# Nanobody design against an ODP domain-containing protein from Nitrososphaeria

An arginine on a helix was the landmark of the binding site on this ODP domain-containing protein from Nitrososphaeria, with both CDR1 and CDR3 of the starting nanobody (VHH) converging on it. None of these binders was made or assayed, and all structures and binding effects are predictions.

Target sequence: MSTGRRKFKFIMTPHVHHWDSMMIFEETTKSLFTSDLFIQPGDNKPVSSDDLSESMVKLYQAVGIFASEQPVRQTVQRLARLKPEMVYPMHGSCFDSSMFPKYEDALMKNQFAFTNMLLGQKLEVS

Starting nanobody: QVQLVESGGGLVQAEGSLRLSCLVSGDISDDAIMGWYRQAPGKQREFVARIDDEDKTIYADSVRGRFTISKDNSKKTLYLQMGSLQPEDTAVYYCRLLGDYDYWGQGTQVTVSS

A model of the two together, with the target as the first chain:
Amino acid sequence: MSTGRRKFKFIMTPHVHHWDSMMIFEETTKSLFTSDLFIQPGDNKPVSSDDLSESMVKLYQAVGIFASEQPVRQTVQRLARLKPEMVYPMHGSCFDSSMFPKYEDALMKNQFAFTNMLLGQKLEVS
Amino acid sequence: QVQLVESGGGLVQAEGSLRLSCLVSGDISDDAIMGWYRQAPGKQREFVARIDDEDKTIYADSVRGRFTISKDNSKKTLYLQMGSLQPEDTAVYYCRLLGDYDYWGQGTQVTVSS
Repeated sequence: MSTGRRKFKFIMTPHVHHWDSMMIFEETTKSLFTSDLFIQPGDNKPVSSDDLSESMVKLYQAVGIFASEQPVRQTVQRLARLKPEMVYPMHGSCFDSSMFPKYEDALMKNQFAFTNMLLGQKLEVS
Repeated sequence: QVQLVESGGGLVQAEGSLRLSCLVSGDISDDAIMGWYRQAPGKQREFVARIDDEDKTIYADSVRGRFTISKDNSKKTLYLQMGSLQPEDTAVYYCRLLGDYDYWGQGTQVTVSS
């Protein structure tokens, strides 16, 4: 029995935020390691049931690391179909499957990529 | 090609109930995720509930305990049973199917009068 062997799926995520970016999905625990996706500001708890999706979007709007929403939105939809039980962003709180739809919806409905913000309206920070 | 048609919306008194239906036409992938979203006048669309291919459900906090999502695979129909309705639940309710593509219905109006 090989219960100590974990299966990892490497997920290519071009332009989220680098052209050669990727994420890791661990299939036994359904743990998703999302790098710069789903990050939020501050020193929050390691795992949180608080809805930090607005903070996440505001961070992306302020920092401008994504050139376009479309690759991010397509990636989030692919990740949803993996049915992750836990999500581990590079920074901020980790969250479970019950919170995933809130973070997904925030990315699907808000403008946060600097290309779309520049074309659609002036950035509020400047 | 997939098409989604919502029905069952209408006008209902506060504390009342409604059952929304979403008929799916076309092929549904084995790992498809289905859900309900809503958009109230002057507000952004928000998540309501979803159900996956293993029948695991997730609800927005605002509807937990009052709404129940379910599906009937033999009828290719997604349901939302809405109970204890309040005026704040007034919105257009949209069916969503996330498979190989992201499909949305045209919506059905739910109006809850005080």

Residues are numbered sequentially along each chain, without an antibody numbering scheme.

The landmark, target Arg81, formed salt bridges with binder Asp31 and Asp100, and shared its helix with Gln77 and Ala80. CDR2 met target Lys83 and Glu85 in the adjoining loop and extended to Pro101. Binder Arg96 paired with target Glu104, while the framework contacted target Pro101, Asp105 and Lys109.

Each step altered the template, meaning the best design up to that point. All changes were in the binder.

## CDR3 at target Gln77

Step 1 combined Leu98Ser and Tyr101Asn, and the pair was predicted to boost binding. Binder Leu98 had rested against target Gln77 and Arg81, whereas the smaller serine formed a hydrogen bond with Gln77, a natural partner for a hydroxyl. Binder Tyr101 had made no lasting contact, and the asparagine only grazed Gln77. Elsewhere, binder Ile33 gained contact with target Arg81, and binder Glu54 lost a salt bridge to target Lys30. This step alone could not divide the credit, and both changes entered the template.

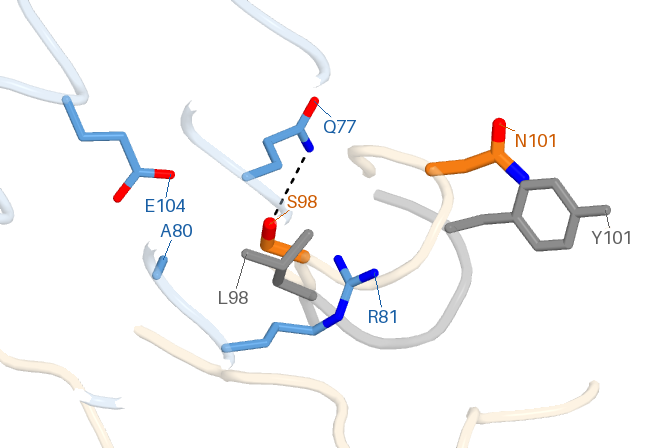
Leu98Ser and Tyr101Asn beside target Gln77, Ala80, Arg81 and Glu104, with old side chains in gray, new ones in orange and target residues in blue. In every panel, a dashed line is a polar contact in that particular model; the discussion ignores those that don't recur across predictions.

In step 2, Ser98Leu came with Asp102Gln, and computed binding went down. The restored leucine lay against target Gln77 without the serine's hydrogen bond. Binder Asp102 had also packed against Gln77, but glutamine made only glancing contact with it and with target Met108. Either change could have been responsible, and neither was kept.

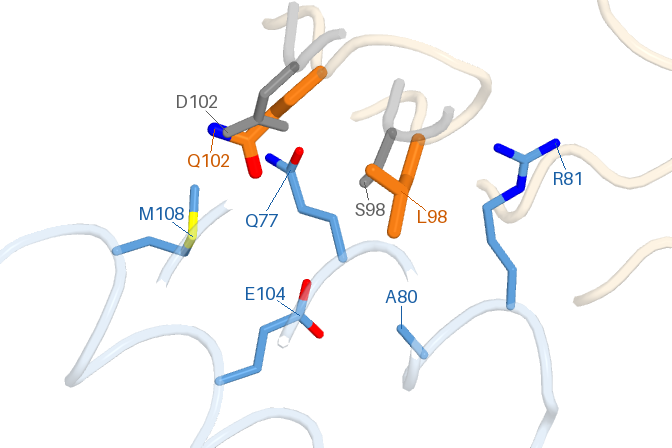
Ser98Leu and Asp102Gln with target Gln77, Arg81, Glu104 and Met108.

Ser98Thr, in step 3, was predicted to be strongly deleterious. Threonine has a hydroxyl too, yet it leaned on target Gln77 without hydrogen bonding to it. Its extra methyl group may have kept the hydroxyl from pointing the same way as serine's. The template retained Ser98.

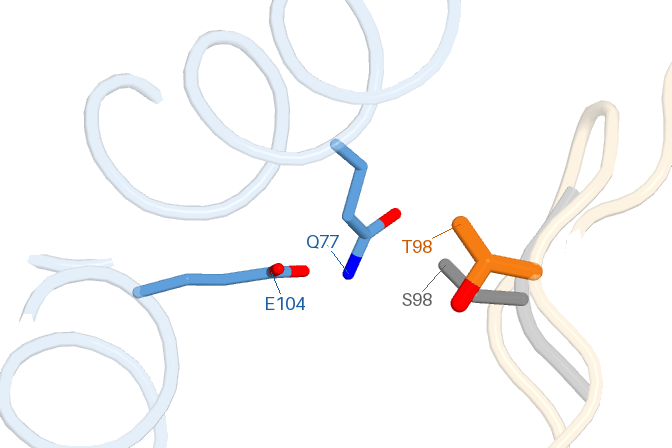
Ser98Thr next to target Gln77 and Glu104.

## CDR2 and CDR1 from target Ala80 to Lys83

Step 4 introduced Glu54Trp in CDR2, which was predicted to diminish binding greatly. The glutamate had formed a salt bridge with target Lys83. Tryptophan removed that charge and put a bulky ring in a polar neighborhood, a plausible source of the loss. The variant could not be placed reliably on the target, however, so its own contacts were unknown. It was discarded.

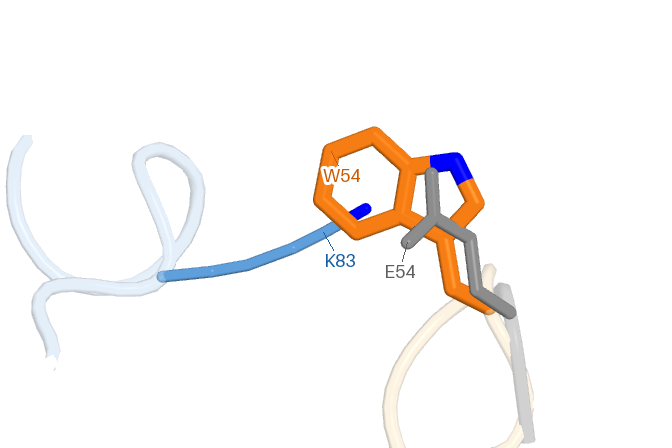
Glu54Trp near target Lys83, with the variant laid onto the earlier design's pose.

With Ile33Val in CDR1, step 5, computed binding went down sharply. Binder Ile33 had been seated against target Ala80 and Arg81, and the valine variant had no dependable binding geometry. Valine is similarly hydrophobic and branched but one carbon smaller, which suggested that the full reach of isoleucine mattered. Ile33 stayed.

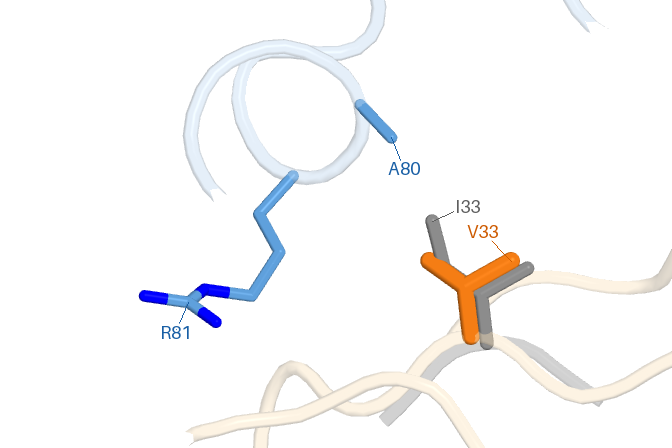
Ile33Val with target Ala80 and Arg81.

## CDR3 along the target helix bearing Gln77 and Arg81

Step 6, Gly99Asp, was predicted to be highly beneficial. The glycine had made a backbone hydrogen bond to target Arg81. Aspartate kept this and added a backbone hydrogen bond to target Gln77, and binder Asn101 gained one to Gln77 as well. Although an acid suits the surroundings of an arginine, no new salt bridge appeared. Replacing flexible glycine may instead have settled the loop into a shape that presented its backbone to the helix. Asp99 joined the template.

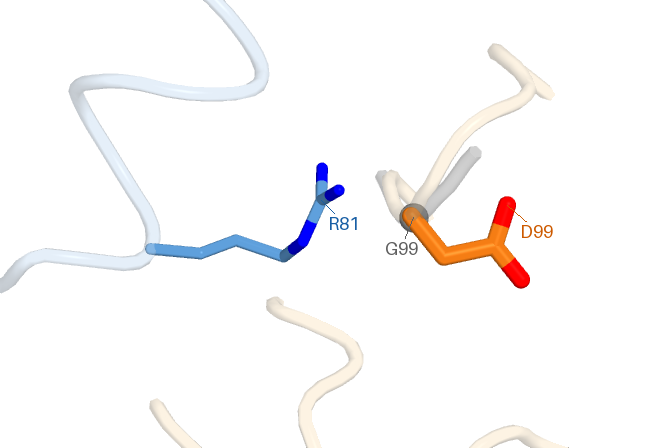
Gly99Asp beside target Arg81.

Step 7 made Ser98Leu on its own, and the change was predicted to diminish binding severely. Leucine has no side-chain group that could replace the serine's hydrogen bond to target Gln77, and the modelled complex was too uncertain to show what it did instead. With no accompanying change, this result isolated a preference for serine over leucine, and the template was left alone.

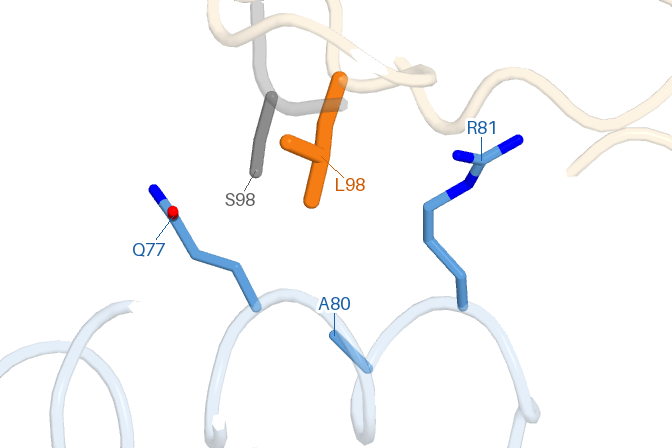
Ser98Leu with target Gln77, Ala80 and Arg81.

Ser98Tyr followed in step 8 and sent computed binding far down. The ring lay across target Gln77 and Ala80, and the tyrosine hydrogen bonded to target Glu104. Meanwhile, the serine's hydrogen bond to Gln77 disappeared, along with the backbone hydrogen bonds from binder Asp99 and Asn101 to that residue. The large side chain probably displaced the loop, at a cost its new contacts could not repay. It was not adopted.

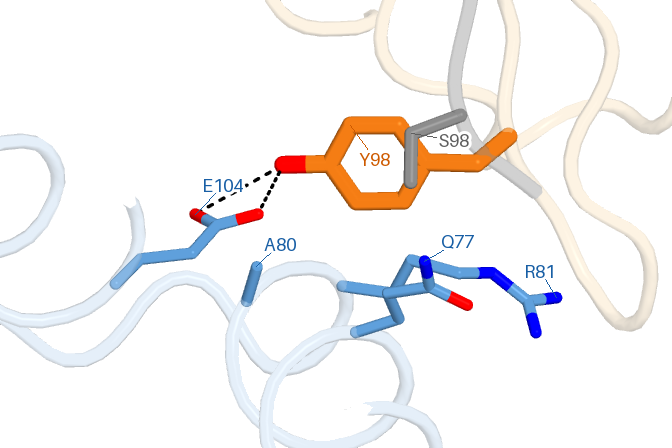
Ser98Tyr among target Gln77, Ala80, Arg81 and Glu104.

## CDR2 at target Pro101

In step 9, Arg50Trp was predicted to boost binding. Binder Arg50 had contacted only target Pro101, with no salt bridge to make use of its charge. Tryptophan spread across target Ala80, Phe100, Pro101 and Glu104, and its broad ring was likely a better match for this largely nonpolar patch. Binder Glu54 lost its salt bridge to target Lys83, though it stayed in contact. Trp50 was carried forward in the template.

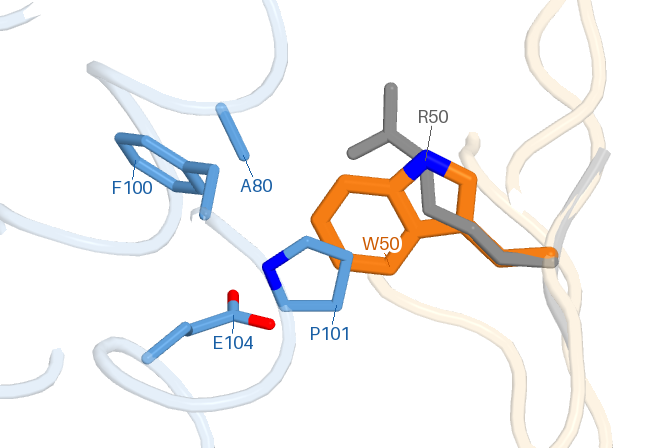
Arg50Trp against target Ala80, Phe100, Pro101 and Glu104.

## Polar contacts at target Gln77 and Lys83

Ser98Asn, the change in step 10, was predicted to be roughly neutral. Like serine, asparagine hydrogen bonded to target Gln77. It also bonded to that residue's backbone and to target Arg81, and nestled against both residues. Binder Asp99, however, lost its backbone hydrogen bond to Gln77, so gains and losses may have cancelled. The template kept serine.

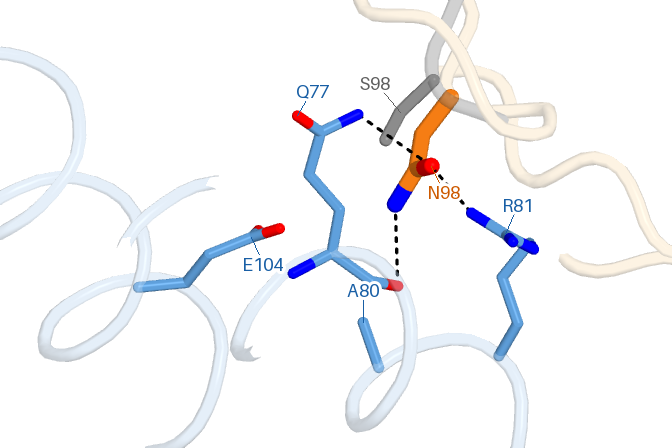
Ser98Asn with target Gln77, Ala80, Arg81 and Glu104.

Step 11 paired Asp53Asn with Ser98Tyr, a combination predicted to be strongly deleterious. At binder position 53, the salt bridge to target Lys83 became a hydrogen bond. Tyrosine again covered target Gln77 and Ala80, and the hydrogen bonds to Gln77 from binder positions 98, 99 and 101 were lost, as was the contact of binder Trp50 with target Glu104.

New salt bridges, from binder Glu54 to target Lys83 and from binder Asp61 to target Lys102, did not compensate, nor did a hydrogen bond from binder Asp102 to Gln77. Given step 8, the tyrosine may have been enough to cause the drop, which left the effect of Asp53Asn unresolved. Both changes were dropped.

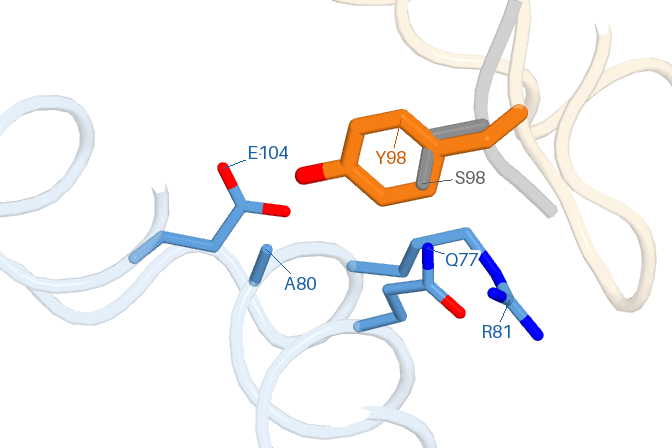
Ser98Tyr beside target Gln77, Ala80, Arg81 and Glu104.

When step 12 repeated Ser98Leu, now on the template containing Trp50, computed binding went down. Leucine exchanged the hydrogen bond to target Gln77 for simple packing, and binder Asp99 lost its backbone bond to that residue. Binder Trp50 also lost contact with target Glu104. Binder Glu54 went from packing against target Lys83 to a salt bridge with it, and binder Asp102 gained a hydrogen bond to Gln77, but these apparently fell short of offsetting the losses. Ser98 remained.

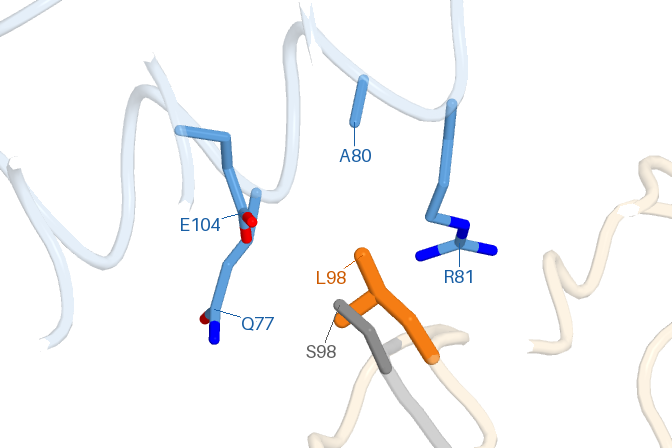
Ser98Leu near target Gln77, Ala80, Arg81 and Glu104.

## Charged residues around target Lys83, Glu104 and Arg81

Step 13, Glu54Asp, left computed binding about level. The template's glutamate rested against target Lys83, and the shorter aspartate formed a salt bridge with it. Together with step 9, this suggested that the bridge itself was worth little, as is common for ion pairs exposed to water. The drop with tryptophan in step 4 may therefore have owed more to bulk or hydrophobicity. Glu54 was retained.

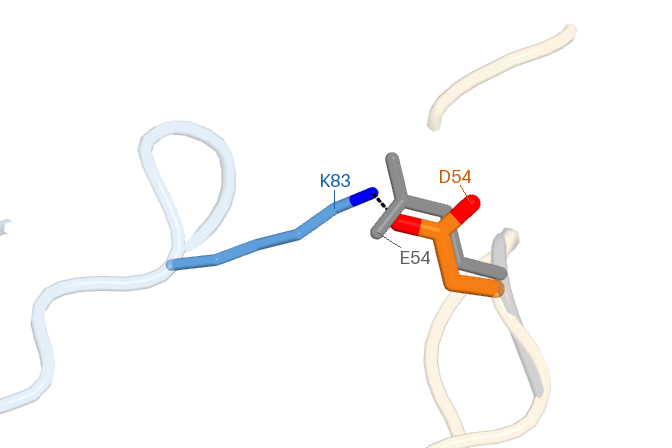
Glu54Asp next to target Lys83.

Asp52Gln was predicted to diminish binding greatly in step 14. Binder Asp52 had been tucked against target Lys83, and no trustworthy arrangement emerged for the glutamine variant. Glutamine is both longer and uncharged, so crowding or weaker attraction to the lysine could have contributed, but the contacts could not distinguish them. The template was unchanged.

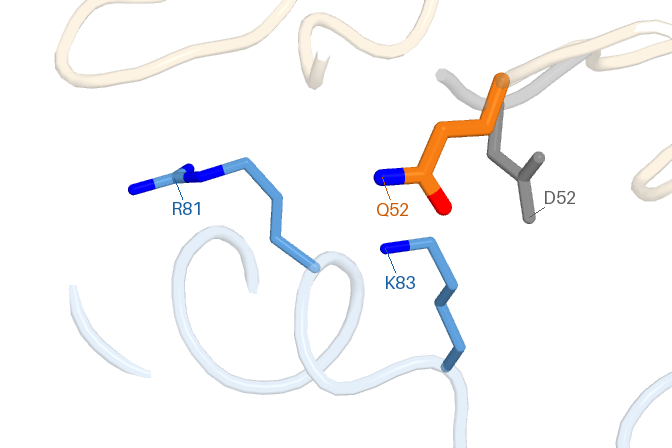
Asp52Gln near target Arg81 and Lys83, with the variant laid onto the earlier design's pose.

Step 15 brought Arg96Trp and Asp102Glu into CDR3, and computed binding went down steeply. Binder Arg96 had formed a salt bridge with target Glu104, which tryptophan scarcely reached. Binder Asp102 had lain against target Gln77 and Met108, whereas the longer glutamate put its negative charge close to Glu104. That target acid thus lost a positive partner and acquired a probably repulsive neighbor. Binder Asp99 also lost its backbone hydrogen bond to Gln77. The share of each change was unknown, and neither was kept.

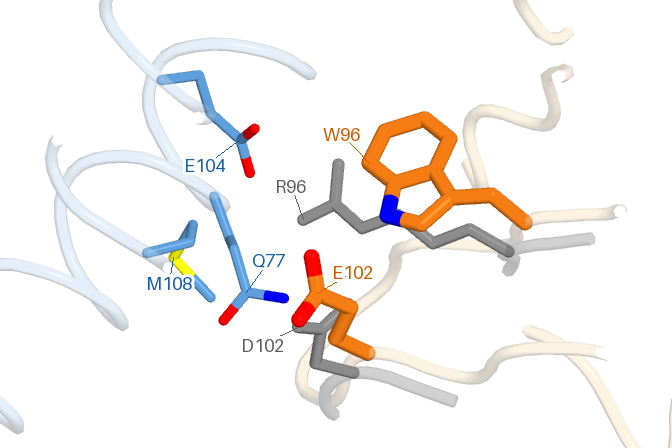
Arg96Trp and Asp102Glu with target Gln77, Glu104 and Met108.

In step 16, Asp100Gln was predicted to be essentially neutral. The aspartate's salt bridge with target Arg81 gave way to a faint contact. The bridge may have been dispensable because binder Asp31 also paired with that arginine in the template. Asp100 stayed in place.

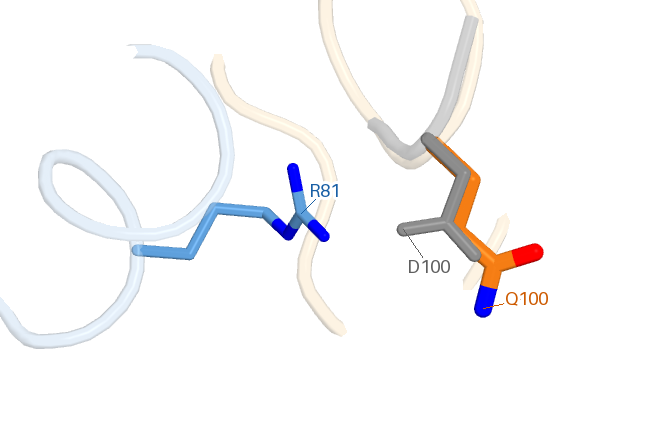
Asp100Gln beside target Arg81.

## The whole interface

The best design was the template established in step 9. It carried Arg50Trp, Leu98Ser, Gly99Asp and Tyr101Asn, and was predicted to bind far better than the starting nanobody, with a confidently modelled interface.

Final nanobody: QVQLVESGGGLVQAEGSLRLSCLVSGDISDDAIMGWYRQAPGKQREFVAWIDDEDKTIYADSVRGRFTISKDNSKKTLYLQMGSLQPEDTAVYYCRLSDDNDYWGQGTQVTVSS

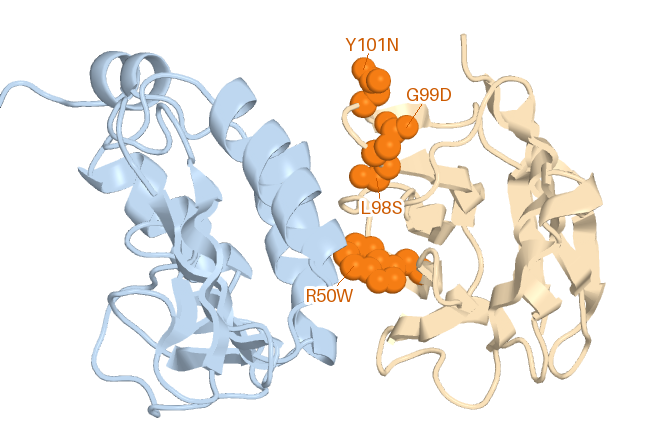
The whole final complex, with the target in pale blue, the binder in pale orange and the side chains that differ from the start as orange spheres.

Along the target helix bearing Gln77 and Arg81, the predictions favored a CDR3 held by hydrogen bonds. Binder position 98 called for a small polar side chain able to bond to Gln77, either serine or asparagine. Aspartate was much preferred to glycine at position 99, where it came with added backbone hydrogen bonds. For nonpolar contact, the predictions favored tryptophan at binder position 50, over target Ala80, Phe100 and Pro101, and isoleucine at position 33, against Ala80 and Arg81.

Near target Lys83, they favored aspartate at binder position 52 and accepted either acid at 54. Binder Asp53 and Arg96 supplied complementary charges to target Lys83 and Glu104 and appeared worth keeping, although neither was changed alone. The salt bridges from binder positions 54 and 100 seemed optional, and the framework contacts were never varied.

The changes to avoid, according to the predictions, were leucine, threonine or tyrosine at binder position 98, valine at 33, glutamine at 52, tryptophan at 54, and removing Arg96 while extending an acid toward target Glu104.